Design review of a minibinder against copper amine oxidase

The target was copper amine oxidase, possibly a single domain of it: MKRLQLLAATVGLMSASAMAASGVVYKSPSCGCCDDWVEHMAQAGFELEVKPHDDMASIKQEMGVPAEMQSCHTARINGYVIEGHVPAKEVKKLLATNTGLEGLAVAGMPIGSPGMEYGDRHQPYTVMAFDDAGNTQAFQHYPKP

The starting design was a 72-residue minibinder: GKYNFSEEDAKKFFDEYGEEIIEELLESGSPNLSEELMNHPKVKEFFKKYPNATKEDKYQFYYLLFKYDAER

Co-folded model of the target and the binder:
């Protein structure tokens, strides 16, 4: 009696990982506009964990946020530092270009930026890029030309 | 409350000075209106009652200023 042994081919399941952007957002416990920005990012497909933190100055120093660029919240998204009310479109552009930058910042809380959309008021603002040496340059002006 | 300043006092301040201050901020041309607000003489006077207010409290004061203006 000859036993035919059928070699079972193991089919490896190859999961194509979606390149989901994820990160952490540090904010003071009471920051309402920070929560509005997190919602803006979630609507654009970002998966952000919110971490309330009592010492935002230490967070900003640890992450190398330039003093002139500081805002109400600080995030780390796929290894980049995102300071303040940065539009999701610009974060996506940063992630797609792999530029060697440390991060992006919007200083303060410009009226009309994501999470600061109250009434019909607007002001121009600039998304700034910065590197790990603290050099800065304009990344995108708002409104867009 | 949840800030190192009274929200009721802030609302009274906004009712009296809010429109004037917003106009001054928007006319200043400053790229950082939250810092411009923190340096405003009337806002400095308001925070004399709240010496323990942090920078984060002042960010929230700025946010509330514009939020309440938009709700009028």
């Amino acid at each position: 009696m000859k036993r035919l042994q059928l070699l079972a081919a193991t089919v490896g399941l190859m999961s194509a990982s979606a390149m989901a952007a994820s990160g952490v957002v540090y904010k003071s416990p009471s920051c309402g506009c920070c929560d509005d920005w997190v919602e803006h990012m979630a609507q654009a497909g970002f998966e952000l964990e919110v971490k309330p933190h009592d010492d935002m100055a230490s967070i900003k120093q640890e992450m190398g946020v330039p003093a002139e660029m500081q805002s109400c919240h600080t995030a780390r998204i796929n290894g980049y530092v995102i300071e303040g009310h940065v539009p999701a479109k610009e974060v996506k552009k940063l992630l797609a270009t792999n530029t060697g930058l440390e991060g992006l910042a919007v200083a303060g809380m410009p009226i009309g930026s994501p999470g600061m959309e109250y009434g019909d008021r607007h002001q121009p603002y600039t998304v700034m890029a910065f590197d790990d040496a603290g050099n800065t340059q304009a990344f995108q002006h708002y409104p867009k030309p | 409350g949840k800030y190192n300043f009274s929200e009721e006092d802030a609302k009274k301040f906004f009712d009296e000075y809010g429109e004037e201050i917003i106009e001054e901020l928007l006319e200043s041309g400053s790229p950082n209106l939250s810092e411009e607000l923190m340096n405003h003489p009337k806002v400095k006077e308001f925070f004399k009652k709240y010496p323990n207010a942090t920078k984060e409290d002042k960010y929230q004061f700025y946010y509330l200023l514009f939020k309440y203006d938009a709700e009028r």

All structures and binding outcomes here were computed, and none was measured.

The first step was A70W, in the binder's fourth helix, where the alanine rested against target Y118. Predicted binding after the replacement was reduced. The tryptophan reached target Y118 and G119, but binder L26 and F66 lost contact with target R121, suggesting that the large ring disturbed nearby packing. The starting design remained the current lead.

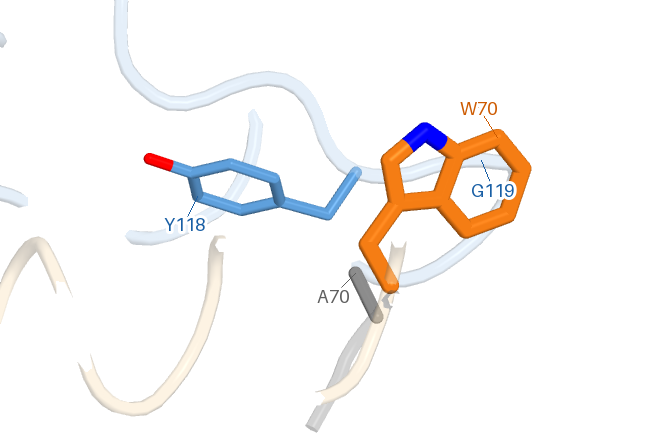
A70W beside target Y118 and G119, with the old side chain gray, the new one orange and target residues blue. Only one of the repeated predictions is pictured each time, with dashes for its possible hydrogen bonds; some don't hold up in repeat predictions, and the text doesn't count them.

The next step combined S30K, L33G and E56Q. Binder S30 had grazed target Q123, L33 had leaned on the same residue, and E56 had lain against target S28 and M56. Predicted affinity improved, and this design became the current lead. Binder Q56 kept the glutamate's partners, while K30 and G33 only brushed target Q123. Binder L25 gained a backbone hydrogen bond to target Q123, and L26 reached target I111 and Y118. The first helix may have settled closer, though no single replacement could be credited.

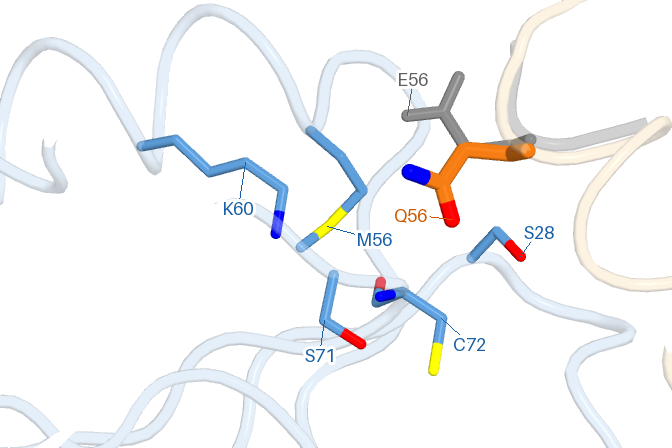
E56Q with target S28, M56 and K60.

Y59S, Q60W and F66I followed, all in the fourth helix. Y59 had covered target S71, C72 and M109; Q60 had touched target C31 and hydrogen-bonded to the G32 backbone; F66 had met target I111 and Y118. Modelled affinity turned out lower. The serine scarcely reached target M109, the tryptophan lay along target S30 to G32 without the hydrogen bond, and the isoleucine touched target I111, M116 and Y118. Losing either the tyrosine ring or the glutamine amide could have been responsible.

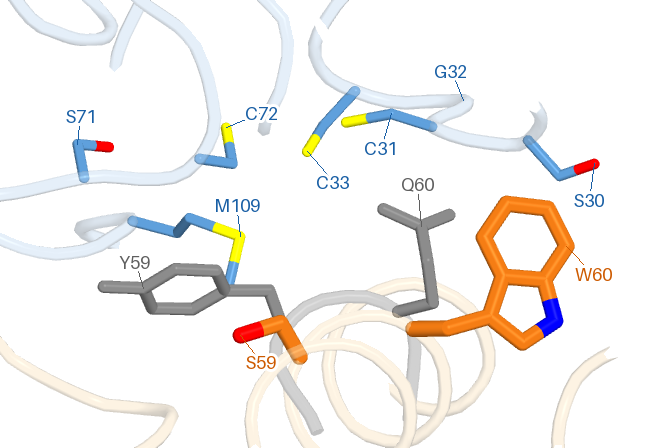
Q60W and Y59S with target C31, G32, S71, C72 and M109.

S34F replaced a second-helix serine at the fringe of target G108 and M109. Computationally, this binder compared unfavorably with the current lead. The phenylalanine remained just as peripheral, and binder K2 lost its backbone hydrogen bond to target S30. The ring apparently added bulk without finding a surface to cover.

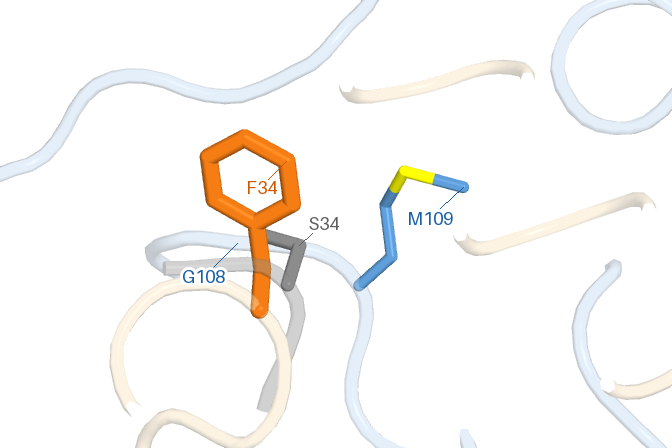
S34F near target G108 and M109.

Y59I changed only the tyrosine lying across target S71, C72 and M109. Predicted binding was sharply reduced. Of those partners, isoleucine kept just M109, and binder K2 and Y3 lost contacts with target S30. A short, branched side chain probably could not span this patch as the aromatic ring did.

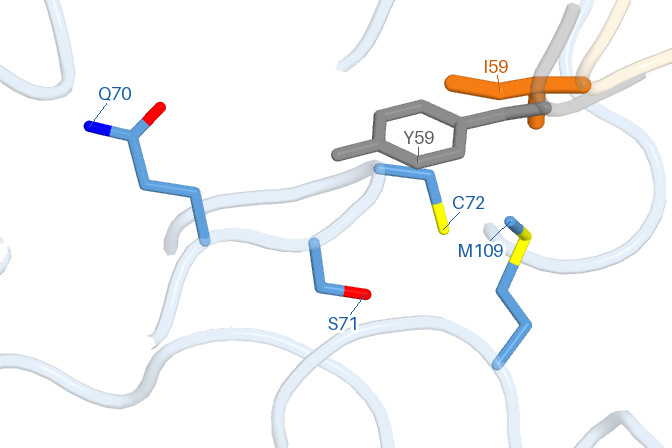
Y59I with target Q70, S71, C72 and M109.

G33N replaced the second-helix glycine that skimmed target Q123. Expected affinity was compromised. The asparagine nestled against target Q123 and hydrogen-bonded to it, while binder Y63 lost contact with target M116. The new bond may have offered little over bonding to water, but the contacts did not clearly explain the decline.

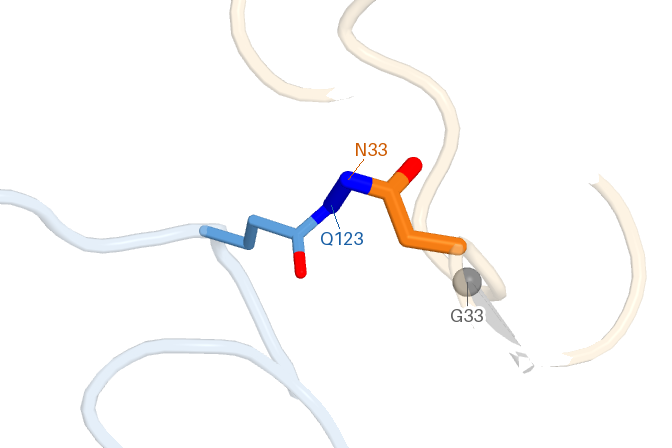
G33N beside target Q123.

F66Y added a hydroxyl to the fourth-helix ring that sat against target I111 and Y118. Predicted affinity came out higher, and the replacement joined the current lead. The tyrosine lay along target M116, E117 and Y118 and hydrogen-bonded to the E117 backbone, while binder I22 and L25 took up contact with target I111. The hydroxyl plausibly held the ring where it left room for the first helix.

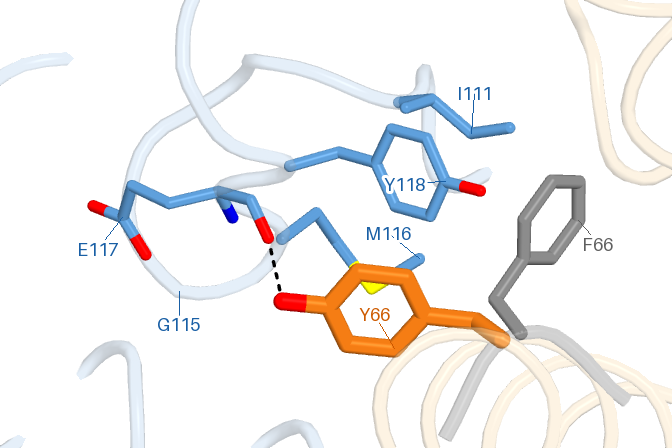
F66Y with target I111, M116, E117 and Y118.

E23D shortened a first-helix glutamate that formed a salt bridge with target R121. In the models, this binder bound far less favorably than the current lead. The aspartate kept the bridge, but binder I22 lost target I111 and Y118, and L25 also lost target I111. Holding the bridge with a shorter side chain may have drawn the helix off its hydrophobic contacts.

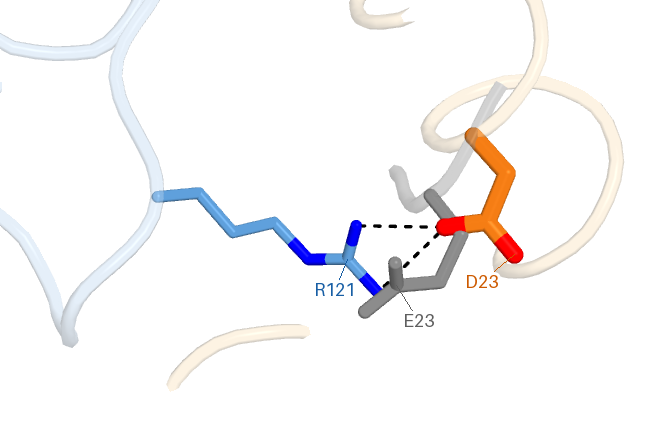
E23D beside target R121.

Y66V removed the ring that ran along target M116 to Y118 and bonded to the E117 backbone. Predicted binding was essentially unchanged, and the current lead kept its tyrosine. Valine touched target I111, M116 and Y118, binder Y63 and K67 gained target Y118, and the first helix lost some packing. These exchanges seemingly balanced, so the hydrogen bond was not indispensable.

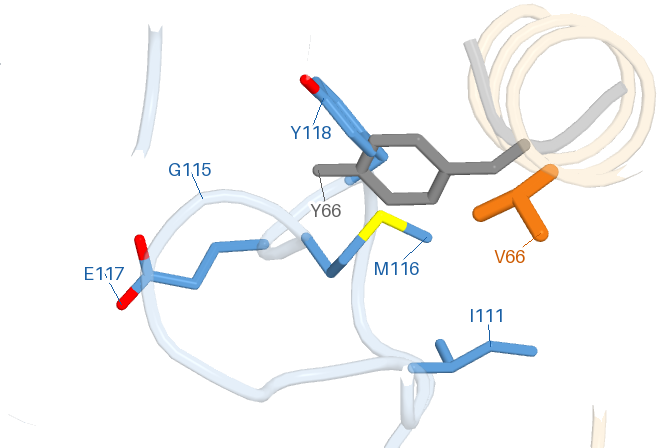
Y66V with target I111, M116, E117 and Y118.

K30S, T54S and Y66F came together. Of the loop residues, K30 had lightly touched target Q123 and P124, and T54 had no lasting partner; Y66 had lain along target M116 to Y118. Predicted affinity was severely compromised. The serines changed no direct contacts, while phenylalanine gave up the bond to target E117 and returned to target I111, which binder I22 and L25 lost. Undoing F66Y probably contributed, though the shares could not be separated.

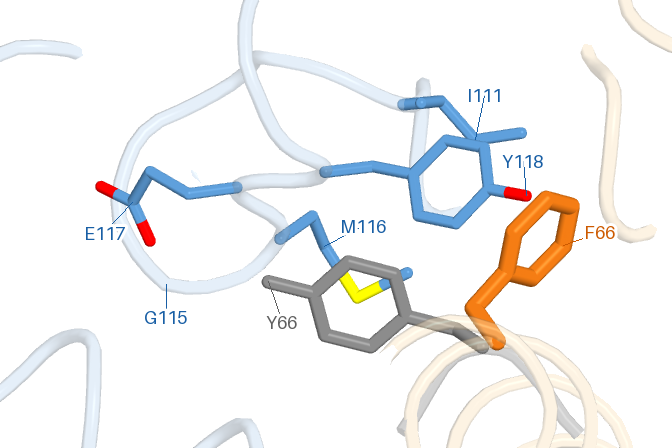
Y66F with target I111, M116, E117 and Y118.

The next step made L25Y, K30Y and Q56G. L25 had contacted target I111 and bonded through its backbone to target Q123, K30 had skirted target Q123 and P124, and Q56 had met target S28 and M56. Computed affinity turned out much lower. The binder shifted on the target, with Y25 hardly engaged, G56 detached and Y30 making a backbone hydrogen bond to target Q123. Lost packing in separate regions likely outweighed the new contacts.

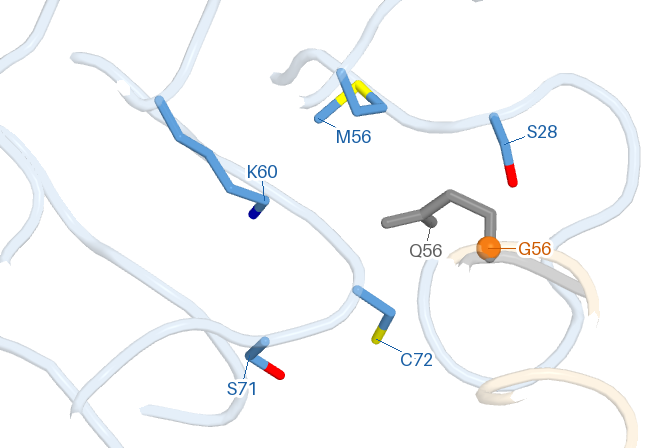
Q56G with target S28, M56 and K60.

D69Y replaced a fourth-helix aspartate that touched and hydrogen-bonded to target Y118. The variant was predicted to bind less well than the current lead. The tyrosine bonded to target R121 instead, and binder I22 and L25 again left target I111. Either the added bulk or the loss of negative charge near the arginine could have been the cause.

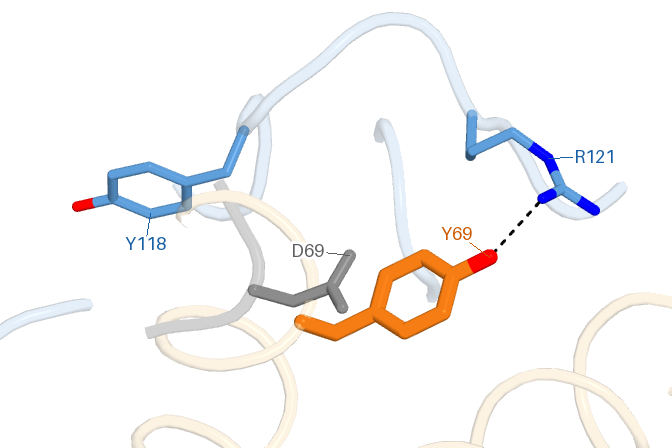
D69Y with target Y118 and R121.

K30R exchanged the loop lysine at the edge of target Q123 and P124 for another positive residue. Modelled binding was greatly reduced. Arginine made the same faint contacts, which did not explain so large a change. The effect may have been indirect, since binder I22 and L25 lost target I111 while Y66 moved onto it.

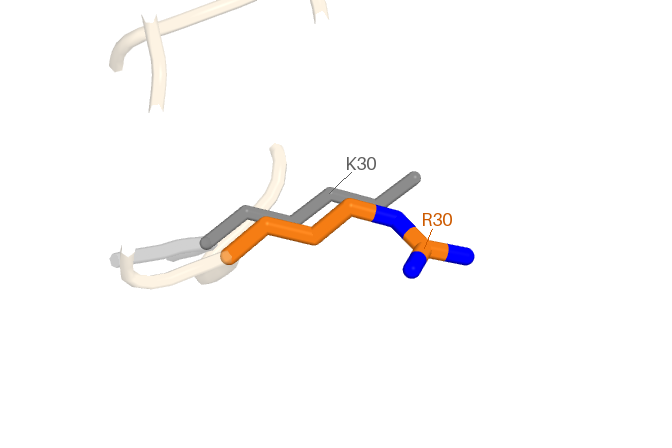
K30R, with no target residue near enough to be drawn.

D69E lengthened the acidic side chain that lay against target Y118 and hydrogen-bonded to it. Expected affinity improved, and the replacement was carried into the current lead. The glutamate only grazed target Y118, but binder Y3 and Y63 gained hydrogen bonds to the backbones of target C31 and G32, respectively. The benefit may have come from a small adjustment in how the whole binder sat.

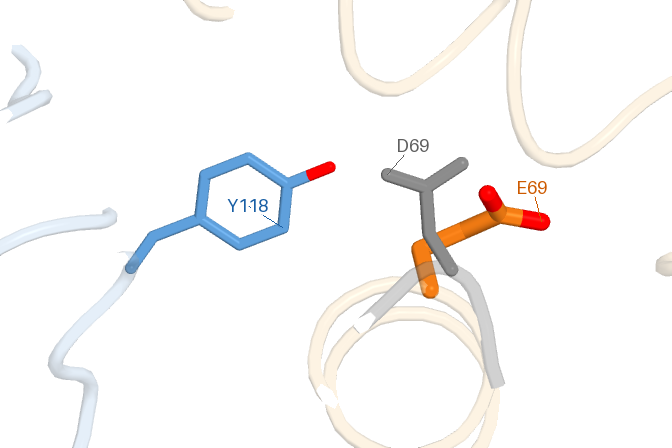
D69E beside target Y118.

K2H, E23W and Q56F were then combined. K2 had brushed target S30, E23 had paired with target R121, and Q56 had bonded to target S28 and touched target M56. Predicted affinity turned out far lower. The binder could not be placed reliably, so its new contacts were unknown. Large aromatic groups could supply neither the salt bridge nor the amide's hydrogen bond, which may have mattered.

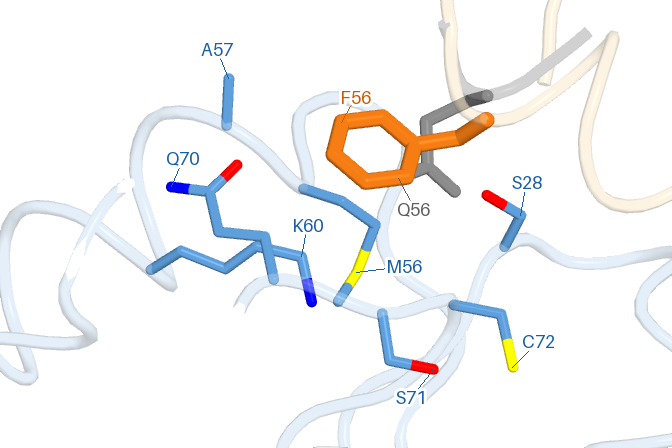
Q56F with target S28, M56, K60 and their neighbors.

N32R replaced a loop asparagine that rested on target A107. Computationally, this binder fared much worse than the current lead. Arginine kept target A107 and reached target E68, bonding to its backbone, while binder Q60 lost contact with target C31. Fixing a long, charged side chain in place may have been costly, but the contacts did not account for the size of the loss.

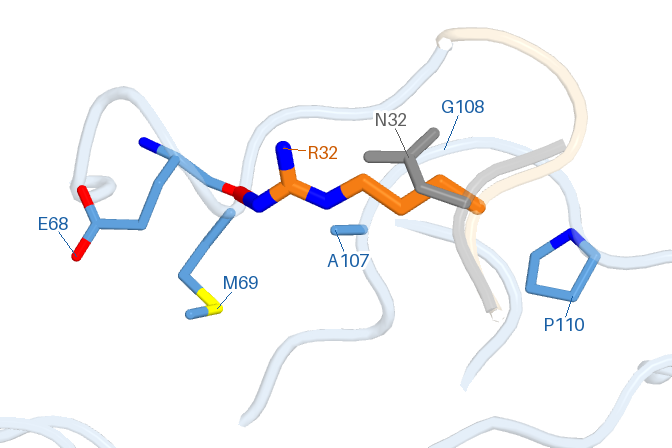
N32R with target E68, A107 and G108.

T54S, made alone, trimmed a loop threonine that had no persistent contact with the target. Predicted binding stayed about the same, and the replacement was not kept. The serine was equally uninvolved, which suggested that this change had played little part in the earlier decline alongside K30S and Y66F.

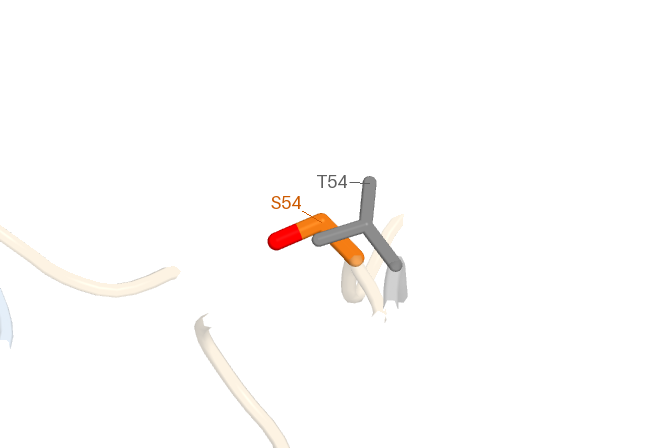
T54S, with no target residue near enough to be drawn.

Another step combined N32Q, S34R and Y62A. N32 had touched target A107, S34 had touched target G108, and Y62 had covered target M109 and M116 while bonding to the M109 backbone. Predicted affinity was heavily compromised. No dependable binding arrangement emerged. Removing the tyrosine may have left a gap, and the arginine may have crowded the target loop, but neither effect was isolated.

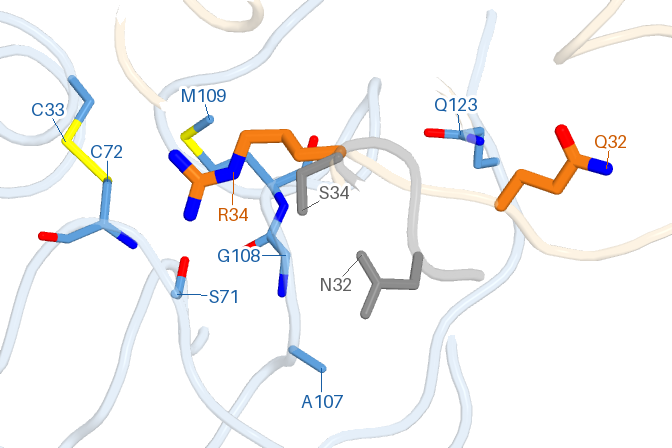
S34R and N32Q laid onto the earlier design's pose, with target A107, G108 and M109.

N32W, Y59N and Y63T were also tried together. N32 had met target A107; Y59 had spanned target S71, C72 and M109 and bonded to the Q70 backbone; Y63 had covered target G32, C33 and M116 and bonded to the G32 backbone. Modelled affinity came out much lower. The binder's position was too uncertain to assign contacts. Small polar residues probably could not fill in for the rings, although the tryptophan might also have interfered.

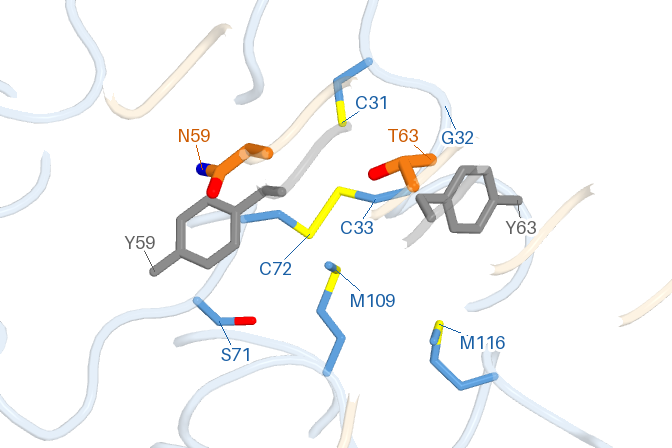
Y63T and Y59N laid onto the earlier design's pose, with target G32, C33, S71, C72, M109 and M116.

The best design carried S30K, L33G, E56Q, F66Y and D69E. It had a confidently modelled interface and was predicted to bind far better than the start.

Its sequence was: GKYNFSEEDAKKFFDEYGEEIIEELLESGKPNGSEELMNHPKVKEFFKKYPNATKQDKYQFYYLLYKYEAER

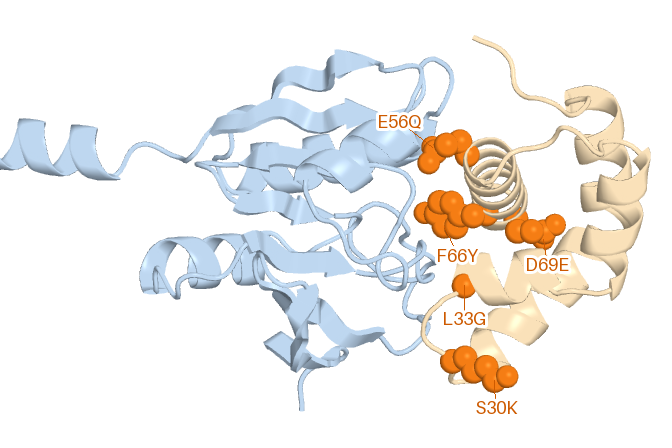
The final complex, with the target pale blue, the binder pale orange and the side chains that differ from the start as orange spheres.

The predictions favored a fourth helix presenting tyrosines that both covered the target's surface and bonded to its backbone: Y59 at target Q70 to C72 and M109, Y62 at target M109 and M116, and Y63 at target G32, C33 and M116. The evidence was clearest for Y59, the only one of these replaced alone. At binder position 66, tyrosine was preferred to phenylalanine, with valine about as good as tyrosine. Polar residues flanked this face, with Q56 bonding to target S28, Q60 to target G32, and K67 pairing with target D36. At binder position 69, glutamate did best.

On the first helix, the predictions favored aliphatic I22, L25 and L26 around target I111, and the reach of glutamate at position 23 toward target R121. They also preferred binder K30 to arginine and G33 to asparagine, although both made little side-chain contact. They disfavored shrinking Y59, Y62 or Y63 in the combinations tried, and adding bulk at binder positions 32, 34, 69 and 70. A new local contact often came with losses elsewhere, and did not by itself signal better predicted binding.